Designing a minibinder against a DUF507 domain-containing protein

The target is a DUF507 domain-containing protein from unclassified candidate division Zixibacteria.

Target sequence: MQRFVNYFDYLEEEIKLKKLQRIADVLCFLIVRKKLSIPEAEEKIQEARREAQEIVPDQMETFDLIYTNRFRRLIDQYLKRPPSPK

Starting binder sequence: MSKEKKKRRLTFLVLMLINSSGDKVEMYRKFIEKLAEKDPEMKEAAEKFLKAIDNGDVKPKDITEGVVEAVEFMVKRGNEKVIKEVIKELA

Structure prediction before any mutation:
């Protein structure tokens, strides 16, 4: 007989990860497609962080490392163009 | 924290990194390769993971099991701090 209780714990992790990725996909799309001004994108980052805090309150350092920093790099790349080196 | 809880927490962090990527199998490969660069005993273990990836035997659904195995290997040997270093490098 197999016990599936511990296996369900991994399913919960997968659900959380999908929620985080869905939040991130929407914001990345909006930035890459230039649908937001820079102030609007910064506001959307804070909204995404608030949503993530409900899902993974004890993993926000890693969320910021992976997702928040990615959002800010995308802002630099897609919304702050064309930068001339100054 | 127990080793089991540490394994689950670190597994979750690695999966967060991999799922953030547009190509999950490739990010999984990079994760294994970076672990192997930082840990000589992981370098030997990594050959089976990388061979499976190269042979096309790893689908996205198989990645969770592979990450659990790699994380467990590092935690059992007390070298799990490397996992967060690799996440930081690949993020």

Every structure and binding effect described here comes from computation, not from measurement.

Round 1. The N19K variant's predicted binding parallels that of the baseline, the best design so far, which for now is the starting sequence. Asn19, on binder helix 1, only grazes the target's Leu17, Gln21 and Tyr67. Lysine reaches farther, forming a salt bridge with target Glu14 and resting against Leu17. Exposed charges give up favorable contact with water when they pair, which may be why the bridge brings no net gain. Asn19 stays.

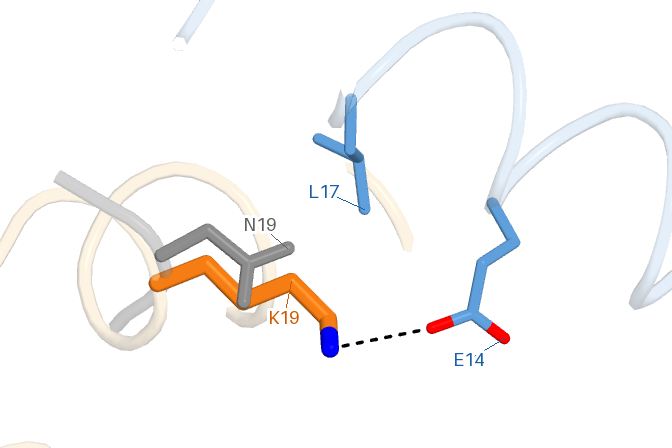
N19K beside target Glu14 and Leu17, with the old side chain in gray, the new one in orange and target residues in blue. Here and below, any dashes link polar atoms that lie close in one sampled model; only those that persist from model to model count as bonds in the text.

Round 2. With S20A, affinity for the target will probably stay put. Binder Ser20, also on helix 1, lies against target Tyr67 and hydrogen-bonds through its backbone to Gln21 and Arg70. Alanine keeps the Tyr67 contact and the Arg70 bond but loses the Gln21 bond, while the binder's Leu17 gains contact with target Ile66. The hydroxyl seems dispensable if a small side chain remains. The baseline is unchanged.

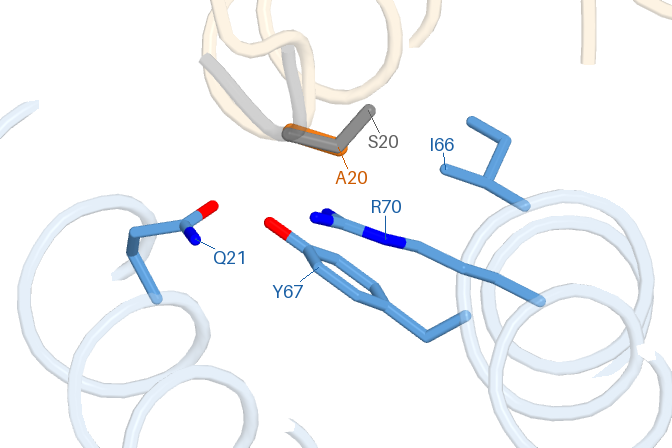
S20A with target Gln21, Ile66, Tyr67 and Arg70.

Round 3. R8L against the baseline: a large predicted advantage to the baseline. Arg8, on binder helix 1, hydrogen-bonds to the backbone of target Asp9, leans on Tyr10 and forms a salt bridge with Glu13. With leucine, the modelled complex has no reliable arrangement, so there are no new contacts to compare. A branched hydrocarbon cannot supply either polar interaction and probably suits this acidic patch poorly. Arg8 is kept.

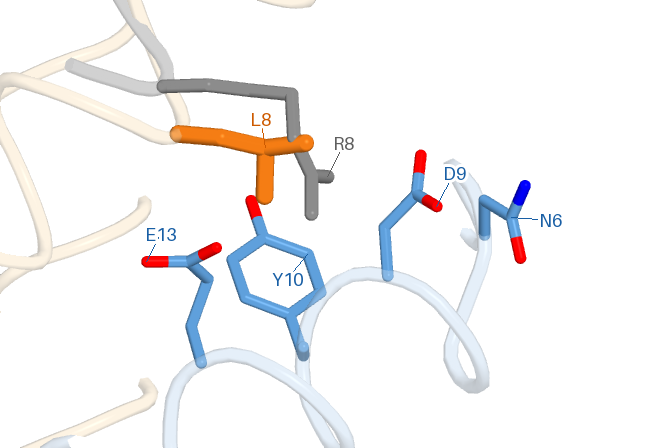
R8L with target Asn6, Asp9, Tyr10 and Glu13.

Round 4. M16L renders the binder much less potent at binding the target in the prediction. From helix 1, binder Met16 reaches into a largely hydrophobic cluster of target Leu17, Leu20, Thr62, Phe63, Ile66 and Tyr67. Leucine retains only Leu17, Ile66 and Tyr67, and minor gains elsewhere do not compensate. The two residues are similar in size, so shape is the likely issue: methionine's flexible, unbranched chain can reach where leucine cannot. The swap is dropped.

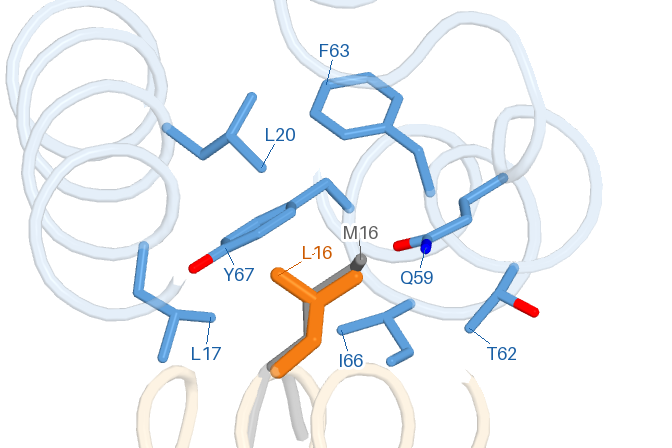
M16L among target Leu17, Leu20, Gln59, Thr62, Phe63, Ile66 and Tyr67.

Round 5. The S20G variant's predicted binding underperforms the baseline. Glycine keeps the backbone bond to target Arg70 but loses the Gln21 bond and the Tyr67 contact. Target Ile66 also trades contact with binder Met16 for contact with binder Leu17. Since alanine lost the Gln21 bond without harm, the likelier causes are the missing packing and glycine's tendency to loosen a helix. Serine remains.

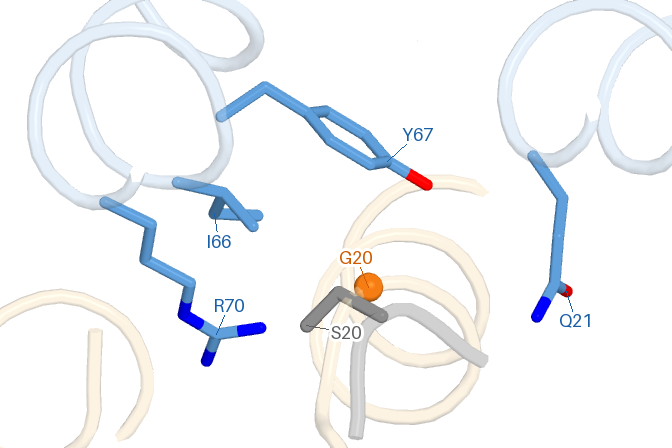
S20G with target Gln21, Ile66, Tyr67 and Arg70.

Round 6. In the event of F12M, affinity will probably decrease. Binder Phe12, on helix 1, sits among target Glu13, Lys16, Leu17, Val56 and Gln59. Methionine keeps these neighbors except Val56, and binder Leu17 picks up target Ile66. A broad, rigid ring appears to fill this site better than a slender chain, so the side chain that suits position 16 does not transfer here. Phe12 is retained.

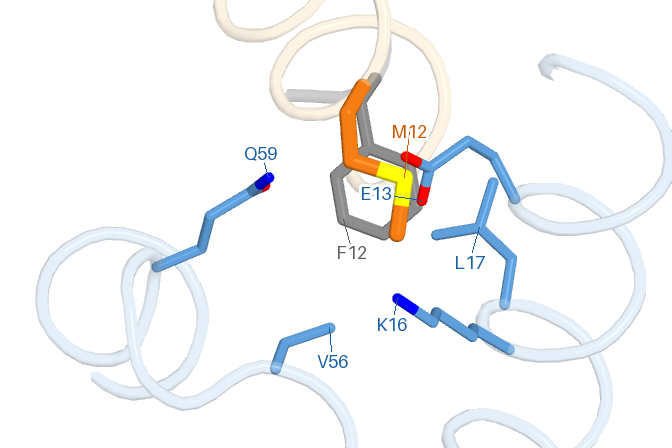
F12M with target Glu13, Lys16, Leu17, Val56 and Gln59.

Round 7. N19Y against the baseline: the predicted advantage goes to the variant. Where asparagine made only glancing contact, tyrosine lies against target Glu14, Leu17 and Lys18, hydrogen-bonds to Glu14 and bonds through its backbone to Gln21. Binder Met16 loses its contact with target Tyr67. Lysine also reached Glu14 and Leu17 without benefit, so the gain plausibly comes from the ring's wider coverage of the target helix. N19Y is carried forward in the new baseline.

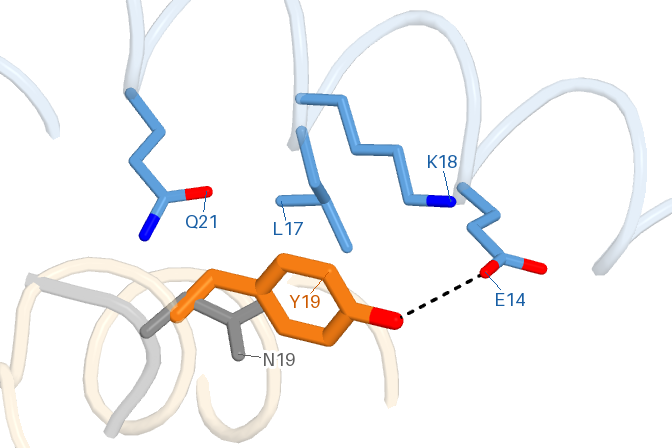
N19Y with target Glu14, Leu17, Lys18 and Gln21.

Round 8. T64P is predicted to make the binder far less potent at binding. Thr64, on binder helix 4, touches target Tyr10. Proline does too, but the binder shifts on the target: its Thr11 and Val68 lose Tyr10, and its Tyr19 loses Lys18. Proline restricts the backbone and lacks an amide hydrogen, so it may distort helix 4 enough to unseat other contacts. The baseline stands.

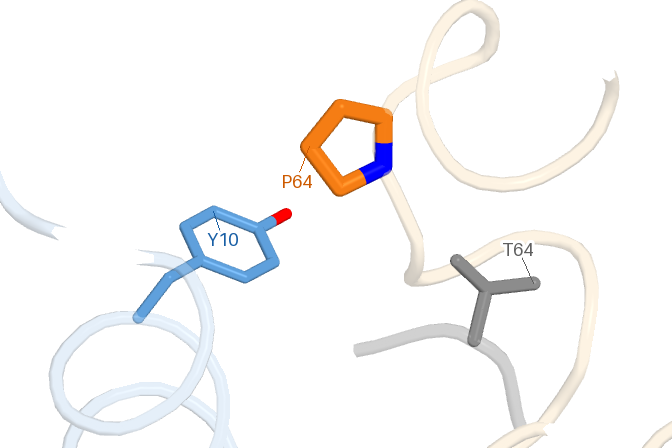
T64P beside target Tyr10, with the old binder superimposed on the new pose.

Round 9. The S20H variant's predicted binding falls far short of the baseline's. In this baseline, binder Ser20 touches target Tyr67 and hydrogen-bonds to Arg70 through both backbone and side chain. With histidine, the prediction settles on no trustworthy placement of the binder. Given that alanine is tolerated, the ring's bulk is a more likely cause than the loss of the hydroxyl. The swap is not adopted.

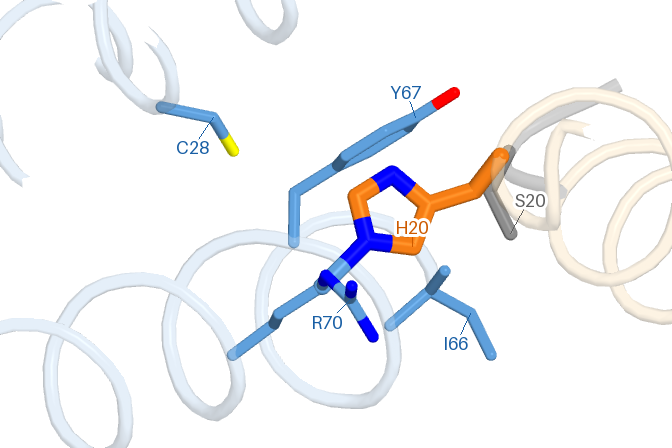
S20H with target Cys28, Ile66, Tyr67 and Arg70.

Round 10. With R8A, affinity will probably drop. In the current model, binder Arg8 only brushes target Asp9 and Tyr10. Alanine touches target Tyr7 instead, as do binder Glu4 and Lys7, and binder Thr11 moves from target Tyr10 to Phe8. Binder Met16 loses target Leu17, and binder Ala91 loses target Leu65. Arginine's faint contacts here do not explain the loss, but together with R8L the result suggests that it helps keep this end of the interface aligned. Arg8 stays.

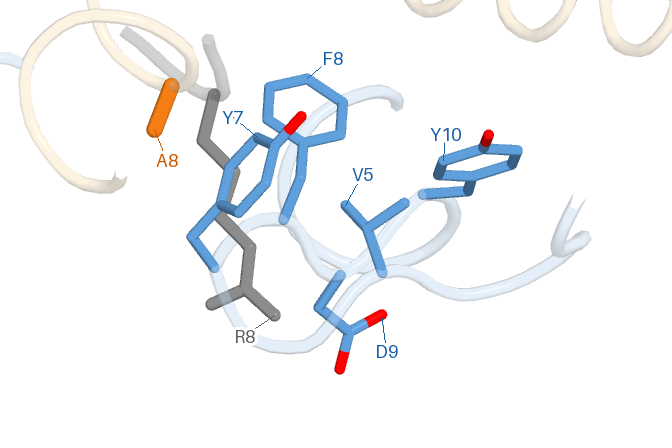
R8A with target Val5, Tyr7, Phe8, Asp9 and Tyr10.

Round 11. K88E against the baseline: a tie in predicted binding. Lys88, on binder helix 5, rests on target Leu65, and glutamate does the same. The contact probably uses the hydrocarbon stem that both side chains share, leaving the charge at the tip unimportant. The baseline keeps lysine.

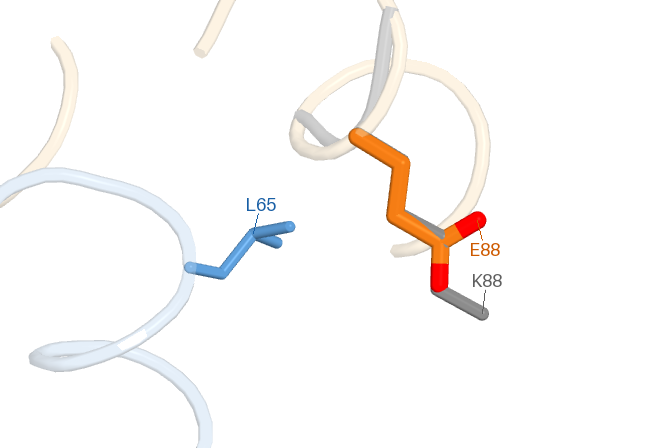
K88E beside target Leu65.

Round 12. E65P leaves the binder much less potent in predicted binding. Glu65, on binder helix 4, lies against target Arg3, whereas proline meets Tyr10 and the whole binder repositions. Binder Leu13 gains target Leu65 and Ile66, and Met16 regains Tyr67, but binder Thr11 loses Tyr10 and Ala91 loses Leu65. As at position 64, proline probably disturbs the helix backbone, and the new contacts do not make up for it. The swap is discarded.

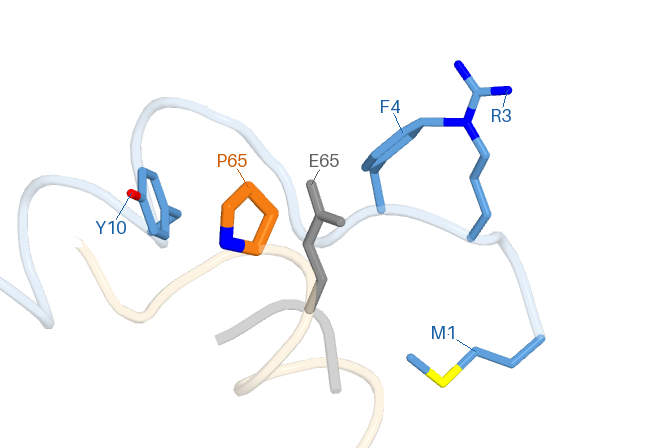
E65P with target Met1, Arg3, Phe4 and Tyr10.

Round 13. The S20Y variant is predicted to underperform the baseline by a wide margin. Tyrosine presses against target Ile66, Tyr67 and Arg70 but gives up serine's hydrogen bonds to Arg70. Binder Met16 regains target Tyr67 while losing Leu20 and Ile66. The ring seems to crowd the site and pull the methionine partly out of its cluster, in line with the histidine result. Ser20 is kept.

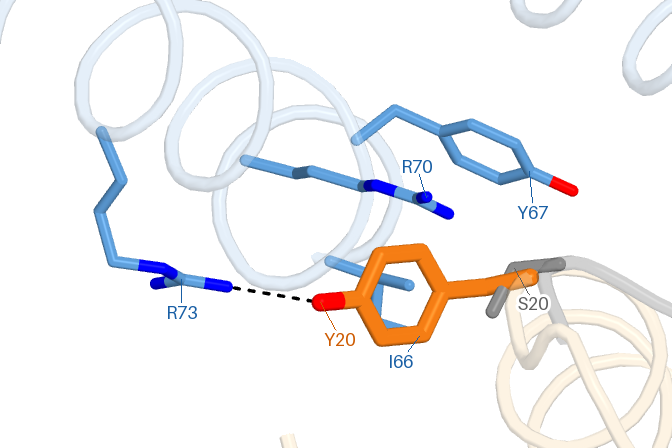
S20Y with target Ile66, Tyr67, Arg70 and Arg73.

Round 14. In the event of E65W, affinity will probably hold steady. The binder exchanges glutamate's contact with target Arg3 for tryptophan's contact with Val5. That so large a change is tolerated suggests a roomy edge position, and supports the idea that proline's problem here lies in the backbone. Glu65 remains.

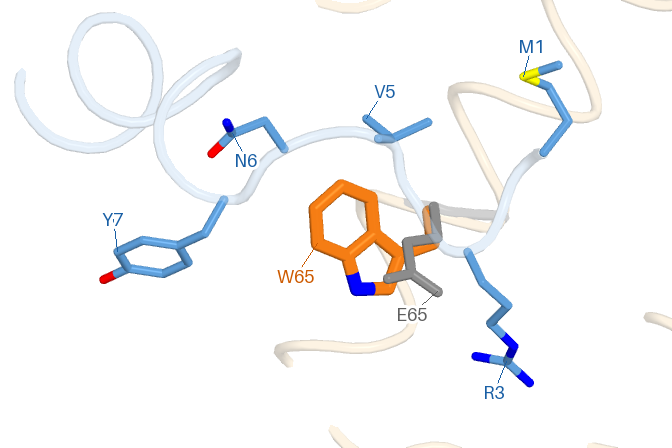
E65W with target Met1, Arg3, Val5, Asn6 and Tyr7.

Round 15. E69K against the baseline: predicted binding comes out about even. At this position on binder helix 4, neither glutamate nor lysine holds a lasting contact with the target. Reversing a charge that has no partner across the interface would be expected to matter little. The baseline is unchanged.

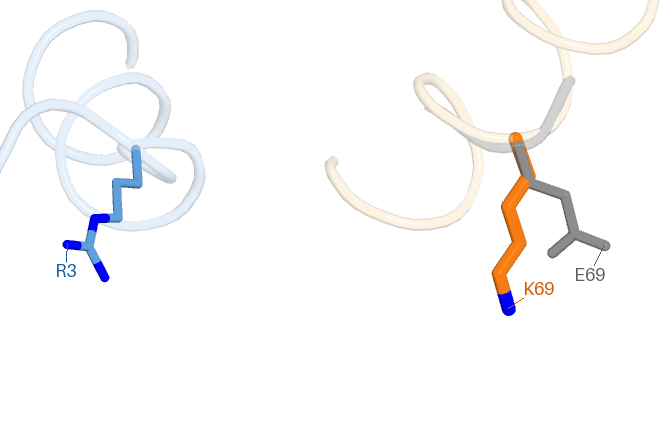
E69K with target Arg3.

Round 16. L15T renders the binder less potent at binding, according to the prediction. Leu15, on binder helix 1, touches target Leu17. Threonine does too, but binder Thr11 loses target Tyr10 and binder Met16 loses Phe63. Threonine is shorter, more polar and less suited to a helix, so it may both cover Leu17 less well and unsettle its neighbors. Leucine stays.

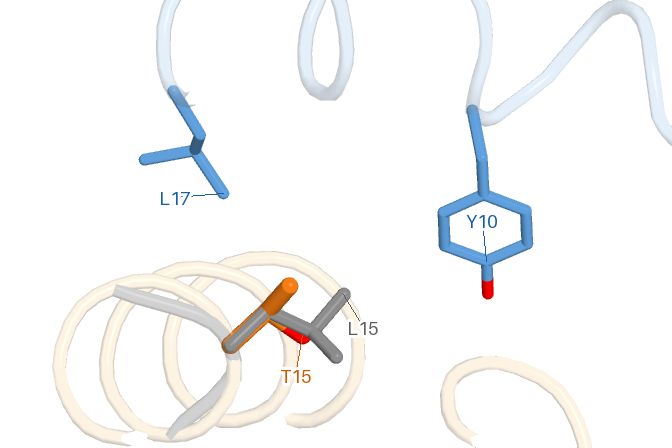
L15T with target Tyr10 and Leu17.

Round 17. The L13Q variant's predicted binding outperforms the baseline. In the baseline, Leu13 on binder helix 1 touches only target Thr62. Glutamine keeps that contact and adds a hydrogen bond to Gln59. Binder Arg9 also gains a bond to the backbone of target Asp58, and Met16 recovers Tyr67. This rim of the site is polar, so an amide probably serves it better than a hydrocarbon. L13Q joins N19Y in the baseline.

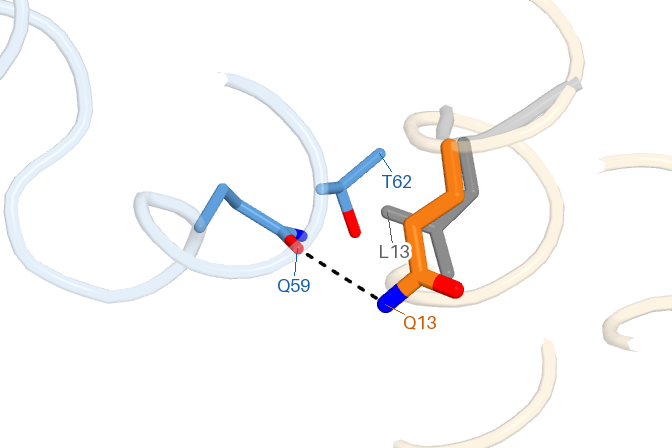
L13Q with target Gln59 and Thr62.

Round 18. With V68I, affinity will probably stay about the same. Val68, on binder helix 4, touches target Val5 and Tyr10, while isoleucine touches only Tyr10. Both are branched and hydrophobic, and either seems adequate beside the tyrosine ring. Val68 is retained.

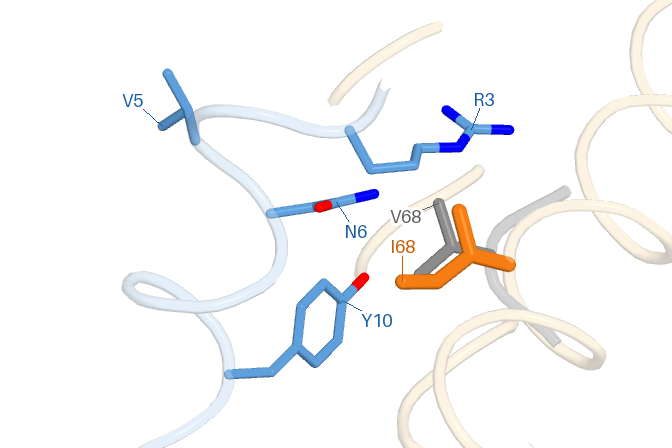
V68I with target Arg3, Val5, Asn6 and Tyr10.

The best design overall carries N19Y and L13Q. Its predicted binding is far better than that of the starting design, and its interface is modelled with confidence.

Final binder sequence: MSKEKKKRRLTFQVLMLIYSSGDKVEMYRKFIEKLAEKDPEMKEAAEKFLKAIDNGDVKPKDITEGVVEAVEFMVKRGNEKVIKEVIKELA

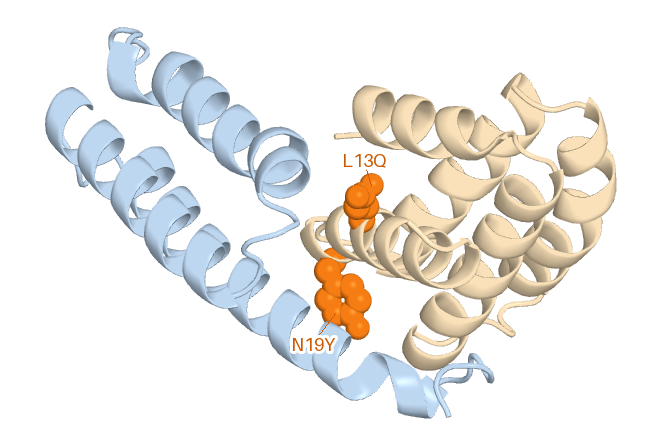
The whole final complex, with the target in pale blue, the binder in pale orange and the side chains that differ from the start as orange spheres.

For this target, the predictions favor an interface carried by binder helix 1. Its hydrophobic center calls for a flexible methionine at 16, reaching target Leu20 and Phe63, an aromatic ring at 12, reaching Val56, and leucine at 15 beside Leu17. Position 19 benefits from tyrosine lying along target Glu14, Leu17 and Lys18. Position 20 needs a small side chain, serine or alanine, next to Tyr67 and Arg70.

Around that center, the predictions favor polar partners: arginine at 8 for target Asp9 and Glu13, and glutamine at 13 for Gln59. Binder Arg9, which is never swapped, pairs with target Asp58 in the final model. Helix 4 adds support at target Tyr10 through Thr64 and Val68, and the binder's C-terminal end covers Leu65 and Ile66. Tryptophan at 65, isoleucine at 68 and charge reversal at 69 or 88 make little predicted difference.

The swaps to avoid, on these predictions, are rings or glycine at 20, leucine at 16, methionine at 12, threonine at 15, leucine or alanine at 8, and proline at 64 or 65.